Client: The target is an archaeal Lrp/AsnC family transcriptional regulator: MADKNQWKAFVLIKFGTSTHLNFARLTKEKIAKIERVKEVYGVFGRHDIIARVEAPSLESLASLIADKIRSIPGIISTETLVVGF

The starting design is a 94-residue minibinder: GATLAELIKEYYKDDLSPKARKRAKKVAKIARKFAKKHGIKITKAALAKTLLLFAEVDGKKYIVEVDVGEDDDDYEVDEGDIEFKMRKLLAAAQ

Backbone model:
Amino acid sequence: MADKNQWKAFVLIKFGTSTHLNFARLTKEKIAKIERVKEVYGVFGRHDIIARVEAPSLESLASLIADKIRSIPGIISTETLVVGF
Amino acid sequence: GATLAELIKEYYKDDLSPKARKRAKKVAKIARKFAKKHGIKITKAALAKTLLLFAEVDGKKYIVEVDVGEDDDDYEVDEGDIEFKMRKLLAAAQ
Repeated sequence: MADKNQWKAFVLIKFGTSTHLNFARLTKEKIAKIERVKEVYGVFGRHDIIARVEAPSLESLASLIADKIRSIPGIISTETLVVGF
Repeated sequence: GATLAELIKEYYKDDLSPKARKRAKKVAKIARKFAKKHGIKITKAALAKTLLLFAEVDGKKYIVEVDVGEDDDDYEVDEGDIEFKMRKLLAAAQ
């Protein structure tokens, strides 16, 4: 049954620059304050941050990513992984 | 105890090559060995285009992301790169 389930996803986030000493930390903090963002992880690898998000619909998930995450200056790309069901 | 292979969950990108899956298991094994030596707790893993290793040190949460070659038949796992990333995790946790 899916009546209590939300769309759960990891949003893999890549920055365009690494010149600021605290850019990753400050951006992580900014993302963590966004509604529906449940956890934020610093990443060592291809991406810089992964955010775990929950949204009540695919549409609201897409809006969260586009309007609240991708709008942050310095983010050049995101990739979304739907968490297993 | 349970192996890291038993902890790896594959997400909606299940059409990864058999070689990429095999490399993911090798990466997880290397990472778990390093983690045990250095007090890093690997709590889960997710295999997508890359292998995502969810890790904790002193209540702080991080992800080590490791390439697995996707459909590149000649890709080779780089143990030194894995350990380098995990050392960066340890430094960040200070």

How does it sit?

Consultant: Every structure and outcome here comes from computation, with no experimental measurement behind it. Binder strand 3 pairs with the target's backbone, I63 with G42 and F44, and E65 with F44. Binder helix 3 covers target F44, while binder D67 and E70 form salt bridges with target R46. Each step starts from the parent sequence, the best design so far.

Client: What does K85→F do in helix 3?

Consultant: It ranks far worse. The lysine lies against target F44 and G45, and with phenylalanine no reliable pose emerges. A rigid ring may fit poorly where a flexible chain lay.

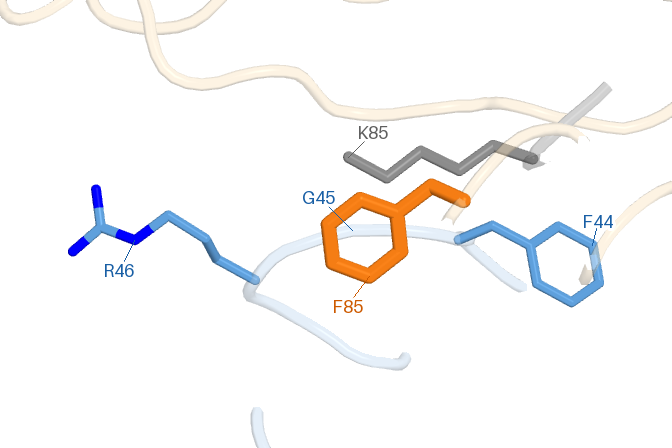
K85→F beside target F44, G45 and R46, with the old side chain gray, the new one orange and target residues blue. Throughout, dashed lines are the polar contacts of just the one model drawn; the description keeps to bonds found in a majority of the models.

Client: And I63→Y in strand 3?

Consultant: Far worse, with no dependable placement. Isoleucine nestles among target Y41, V43 and I50, a hydrophobic patch that probably lacks room for tyrosine.

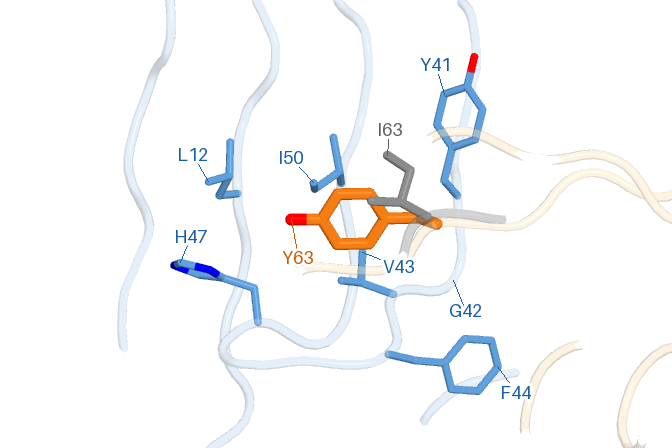
I63→Y overlaid on the earlier pose, near target Y41, V43 and I50.

Client: How about the loop replacement D67→E?

Consultant: That ranks far worse. Aspartate pairs with target R46, whereas glutamate leaves the docking uncertain. The charge is unchanged, so side-chain length may matter.

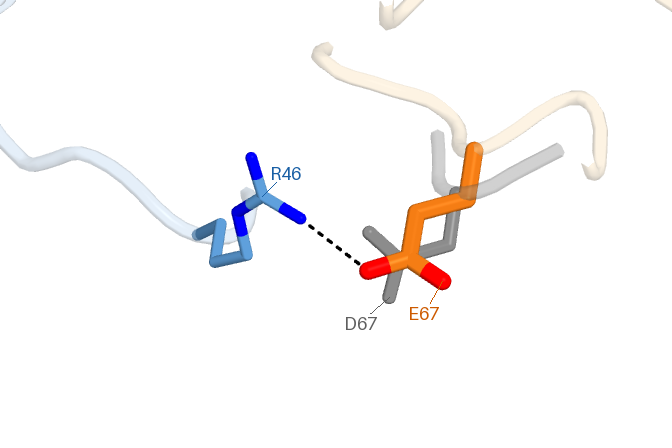
D67→E next to target R46.

Client: What about A48→M, I63→M, K85→Q and A92→I together?

Consultant: The set ranks far worse. In the parent sequence, A48 meets target L81, I63 fills the hydrophobic patch, and K85 and A92 rest on target F44. The variant has no trustworthy pose, and no single replacement can be blamed.

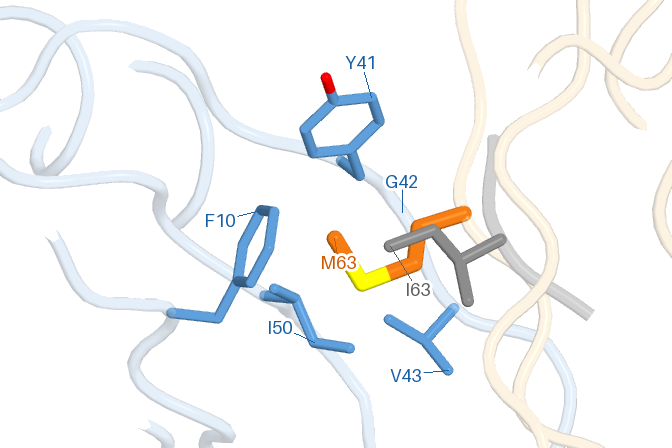
I63→M overlaid on the earlier pose, near target F10, Y41, V43 and I50.

Client: And E70→N, in a loop?

Consultant: It ranks about the same, so the parent sequence stays. Asparagine gives up the salt bridge to target R46 and finds no lasting partner, suggesting that this bridge contributes little.

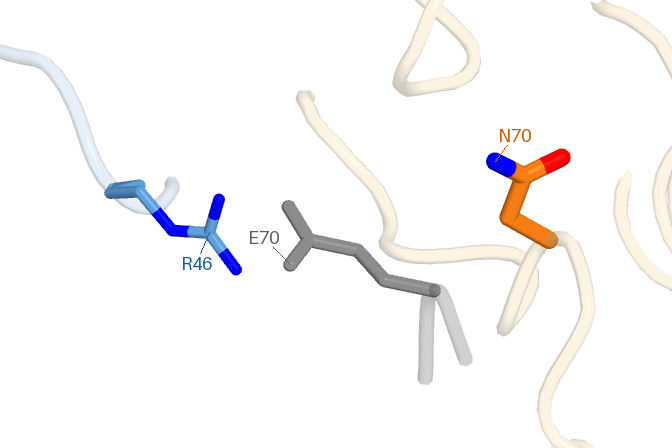
E70→N with target R46.

Client: How does K61→L fare in strand 3?

Consultant: It ranks far worse. Leucine still touches target Y41 but cannot keep the salt bridge to target E39. The binder shifts: its L4 and I8 reach target F10, while its F54 leaves target F10 and Y41 and its A48 leaves target L81. The rearrangement may matter as much as the charge.

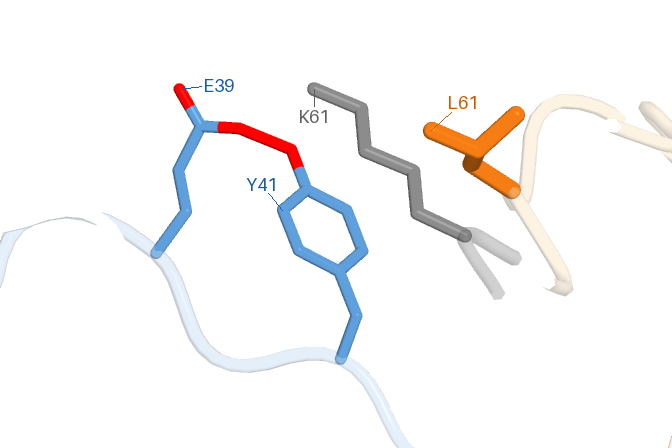
K61→L beside target E39 and Y41.

Client: What happens with A2→P, L4→M, L7→Y and Y62→W?

Consultant: This step ranks far better and becomes the parent sequence. Positions 2, 4 and 7 previously had no stable contact. Now P2, in the opening loop, touches target F85 and hydrogen-bonds through its backbone to target R52. In helix 1, M4 makes a backbone hydrogen bond to target E39 and lies against target Y41, I50, A51 and R52. Y7 meets target K8, A9, F10, R52, V83 and F85, and hydrogen-bonds to target E54.

On strand 3, W62 keeps target F44 and adds G42, and binder I8 gains target F10. Flexible methionine and a ring with a polar tip plausibly give the binder a second anchor, though this step cannot apportion the credit.

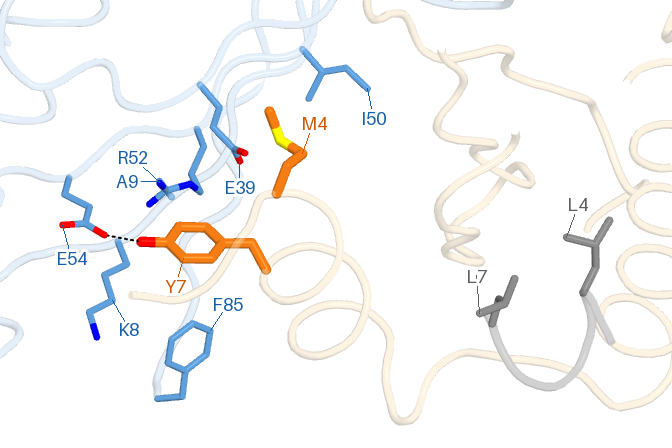
L7→Y and L4→M near target K8, E39, I50, R52, E54 and F85, with the old binder overlaid on the new pose.

Client: From there, what about Y11→F, F54→Y, E65→Q and A92→F?

Consultant: They rank far worse, without a credible pose. E65 had hydrogen-bonded to the backbone of target R46 and H47, which may favor a carboxylate over an amide. But Y11 on target F10, L81 and V82, F54 on target Y41, and A92 near target F44 change too, so the cause stays open.

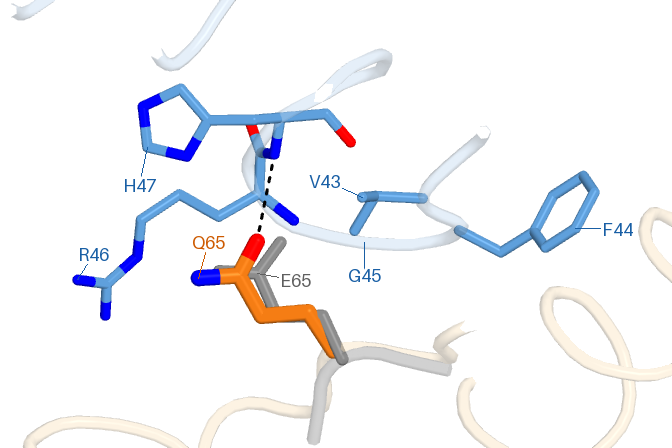
E65→Q beside target V43 through H47.

Client: And Y7→I alone?

Consultant: It ranks worse. Isoleucine holds none of tyrosine's contacts, presumably lacking both the reach of the ring and a hydroxyl for target E54.

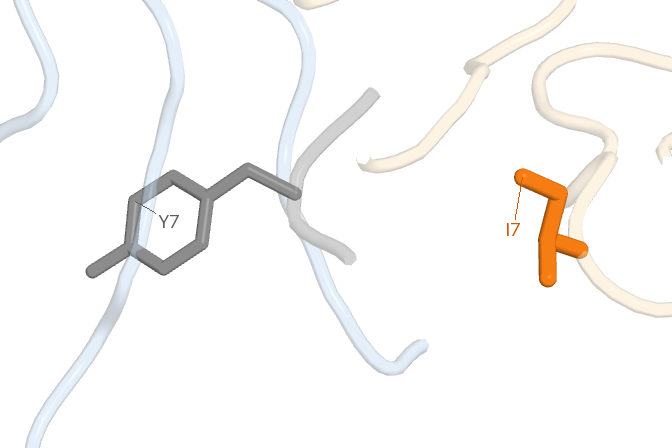
Y7→I, with the old binder overlaid on the new pose.

Client: What comes of L52→P, E65→Y, K85→V and L89→E?

Consultant: A far worse rank and no settled pose. L52 had touched target I50, E65 had bonded to target R46 and H47, and K85 and L89 had covered target F44. Proline could disrupt strand 2, and a charge may suit that ring poorly, but neither effect is isolated.

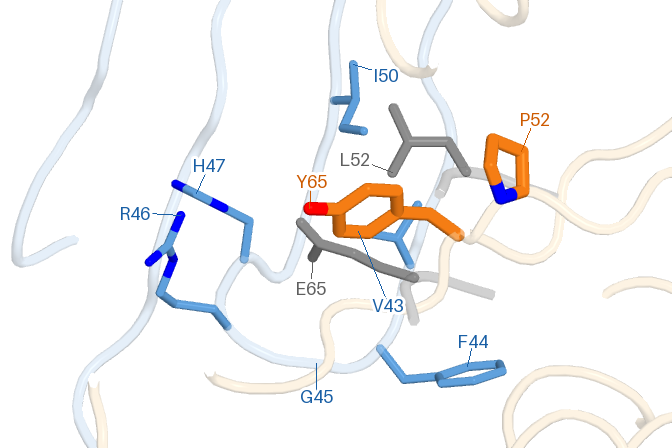
E65→Y and L52→P near target V43 through H47 and I50.

Client: How does M4→R do?

Consultant: It ranks far worse. Arginine leaves methionine's site for target W7 and the backbone of target Q6. As the binder moves, Y7 trades target F85 for W7, L58 and V82, and I8 loses target F10. A charged group probably sits badly by target I50 and R52.

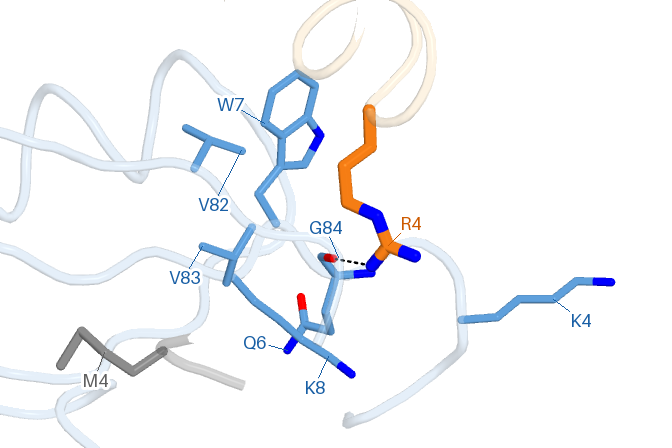
M4→R near target Q6, W7 and V82, with the old binder overlaid on the new pose.

Client: And E10→D, K61→V, E65→F and L89→I?

Consultant: Together they rank far worse, and the placement is unresolved. Before, E10 lay on target V83 and F85, K61 on target Y41, and L89 on target F44. Phenylalanine cannot make E65's side-chain hydrogen bonds, one possible cause among several.

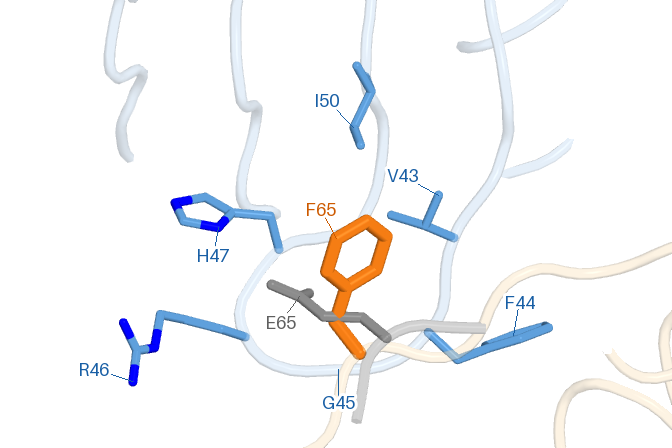
E65→F beside target V43 through H47 and I50.

Client: What about D67→G?

Consultant: Far worse. Glycine loses the salt bridge to target R46 and may loosen the loop. Taken with the glutamate result, this suggests that both aspartate's charge and its shape count.

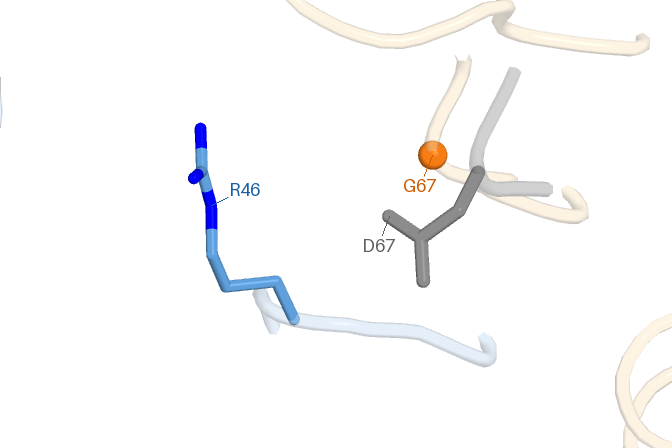
D67→G with target R46.

Client: How do T3→V, E6→D, Y11→D and L52→F fare?

Consultant: They rank far worse. Positions 3 and 6 lose their faint contacts, and D11 keeps none of tyrosine's hold on target F10, L81 and V82. F52 still meets target I50, but the pose moves, parting Y7 from target F85 and I8 from target F10. A short acid facing hydrophobic surface is a plausible, unproven cause.

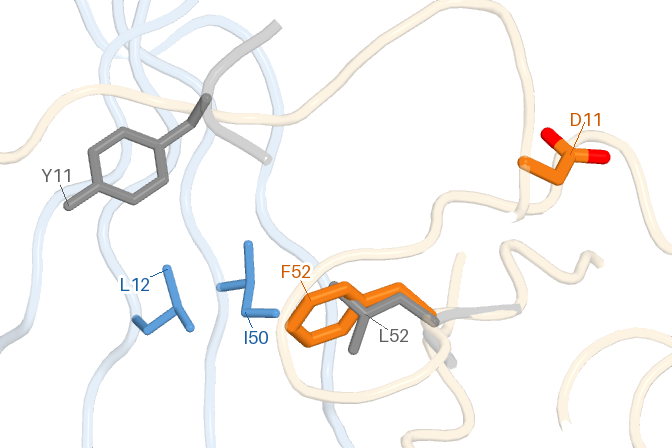
Y11→D and L52→F with target L12 and I50, the old binder overlaid on the new pose.

Client: And E6→Q, F54→M, K85→Y and A92→S?

Consultant: This combination ranks far worse. Q6 no longer grazes target F85, while the other replacements keep their partners. Elsewhere, M4 gains target F10, but binder Y7, L52 and I63 lose target F85, I50 and Y41 respectively, so the harm may be indirect.

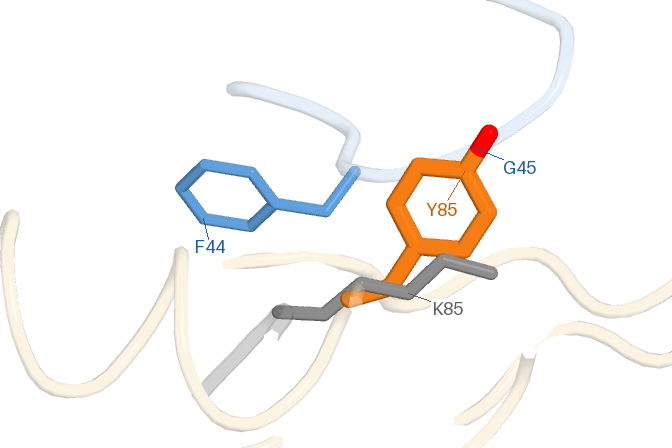
K85→Y beside target F44 and G45.

Client: What about P2→A, M4→L, K25→E and K85→R?

Consultant: The result ranks far worse. A2 loses target R52 and F85, and L4 touches only target F10 and Y41, without the hydrogen bond to target E39. Position 25, in helix 2, stays off the interface, and R85 keeps lysine's contacts. That points tentatively to the reversions at 2 and 4.

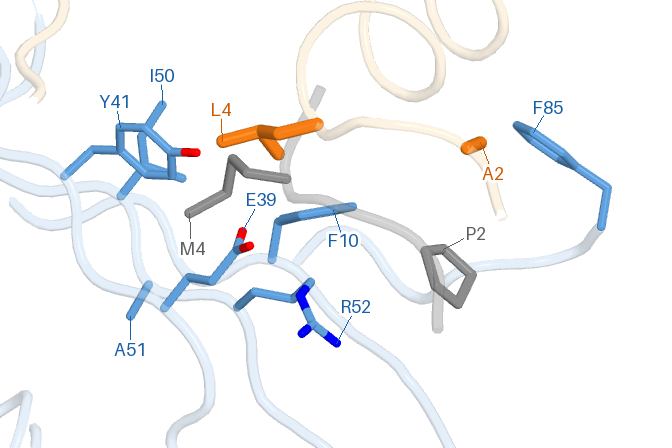
M4→L and P2→A near target F10, E39, Y41, R52 and F85.

Client: How does T3→S do in the opening loop?

Consultant: It ranks better and is carried forward as the parent sequence. Serine, like threonine, only brushes target E39 and R52, and binder K85 loses target F44. The contacts do not explain the gain.

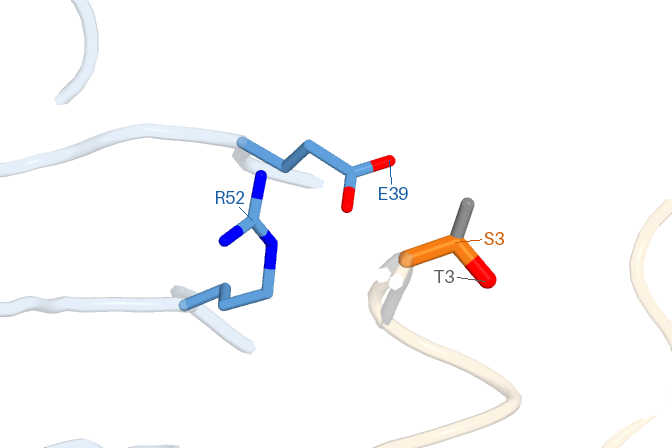
T3→S beside target E39 and R52.

Client: And Y7→K?

Consultant: It ranks worse. Lysine keeps neither tyrosine's packing nor its hydrogen bonds to target R52 and E54. The binder shifts, gaining contacts with target L81 and V83, while P2 loses target F85 and M4 loses target E39. As with isoleucine, the missing ring and hydroxyl seem responsible.

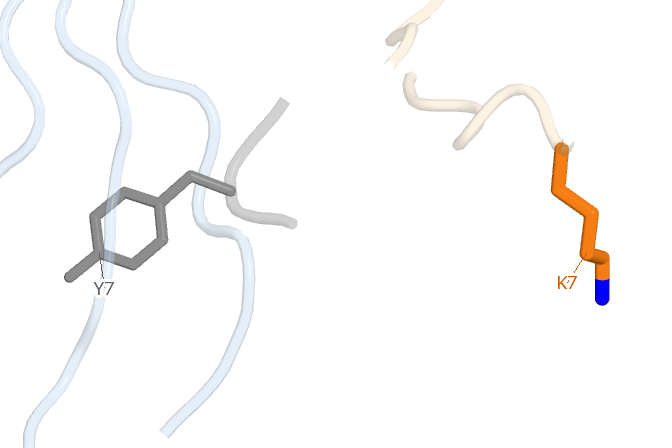
Y7→K, with the old binder overlaid on the new pose.

Client: Which design is best overall?

Consultant: The one carrying A2→P, T3→S, L4→M, L7→Y and Y62→W. It ranks far better than the start, with a confident predicted interface: GPSMAEYIKEYYKDDLSPKARKRAKKVAKIARKFAKKHGIKITKAALAKTLLLFAEVDGKKWIVEVDVGEDDDDYEVDEGDIEFKMRKLLAAAQ

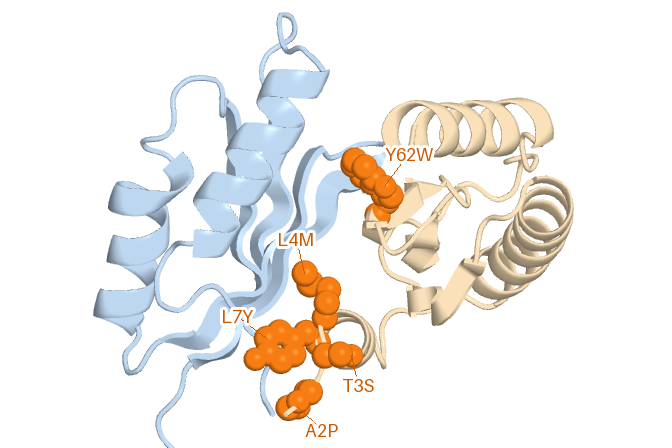
The final complex, with the target pale blue, the binder pale orange and side chains that differ from the start as orange spheres.

Client: What does this target want from a binder?

Consultant: The predictions favor two anchors. One is strand 3, paired with target G42 and F44, with isoleucine at 63 for the hydrophobic patch and aspartate at nearby 67 for target R46. Glutamate at 65 also looks useful, though it changes only alongside other positions. The other anchor is helix 1, with flexible, uncharged methionine at 4 and tyrosine at 7, supported by binder P2, I8 and Y11. Serine is preferred to threonine at 3.

They also favor keeping lysine at 61 and 85, while the charge at 70 seems dispensable. They disfavor aromatic bulk at 63 or 85, arginine at 4, isoleucine or lysine at 7, and lengthening or removing the side chain at 67.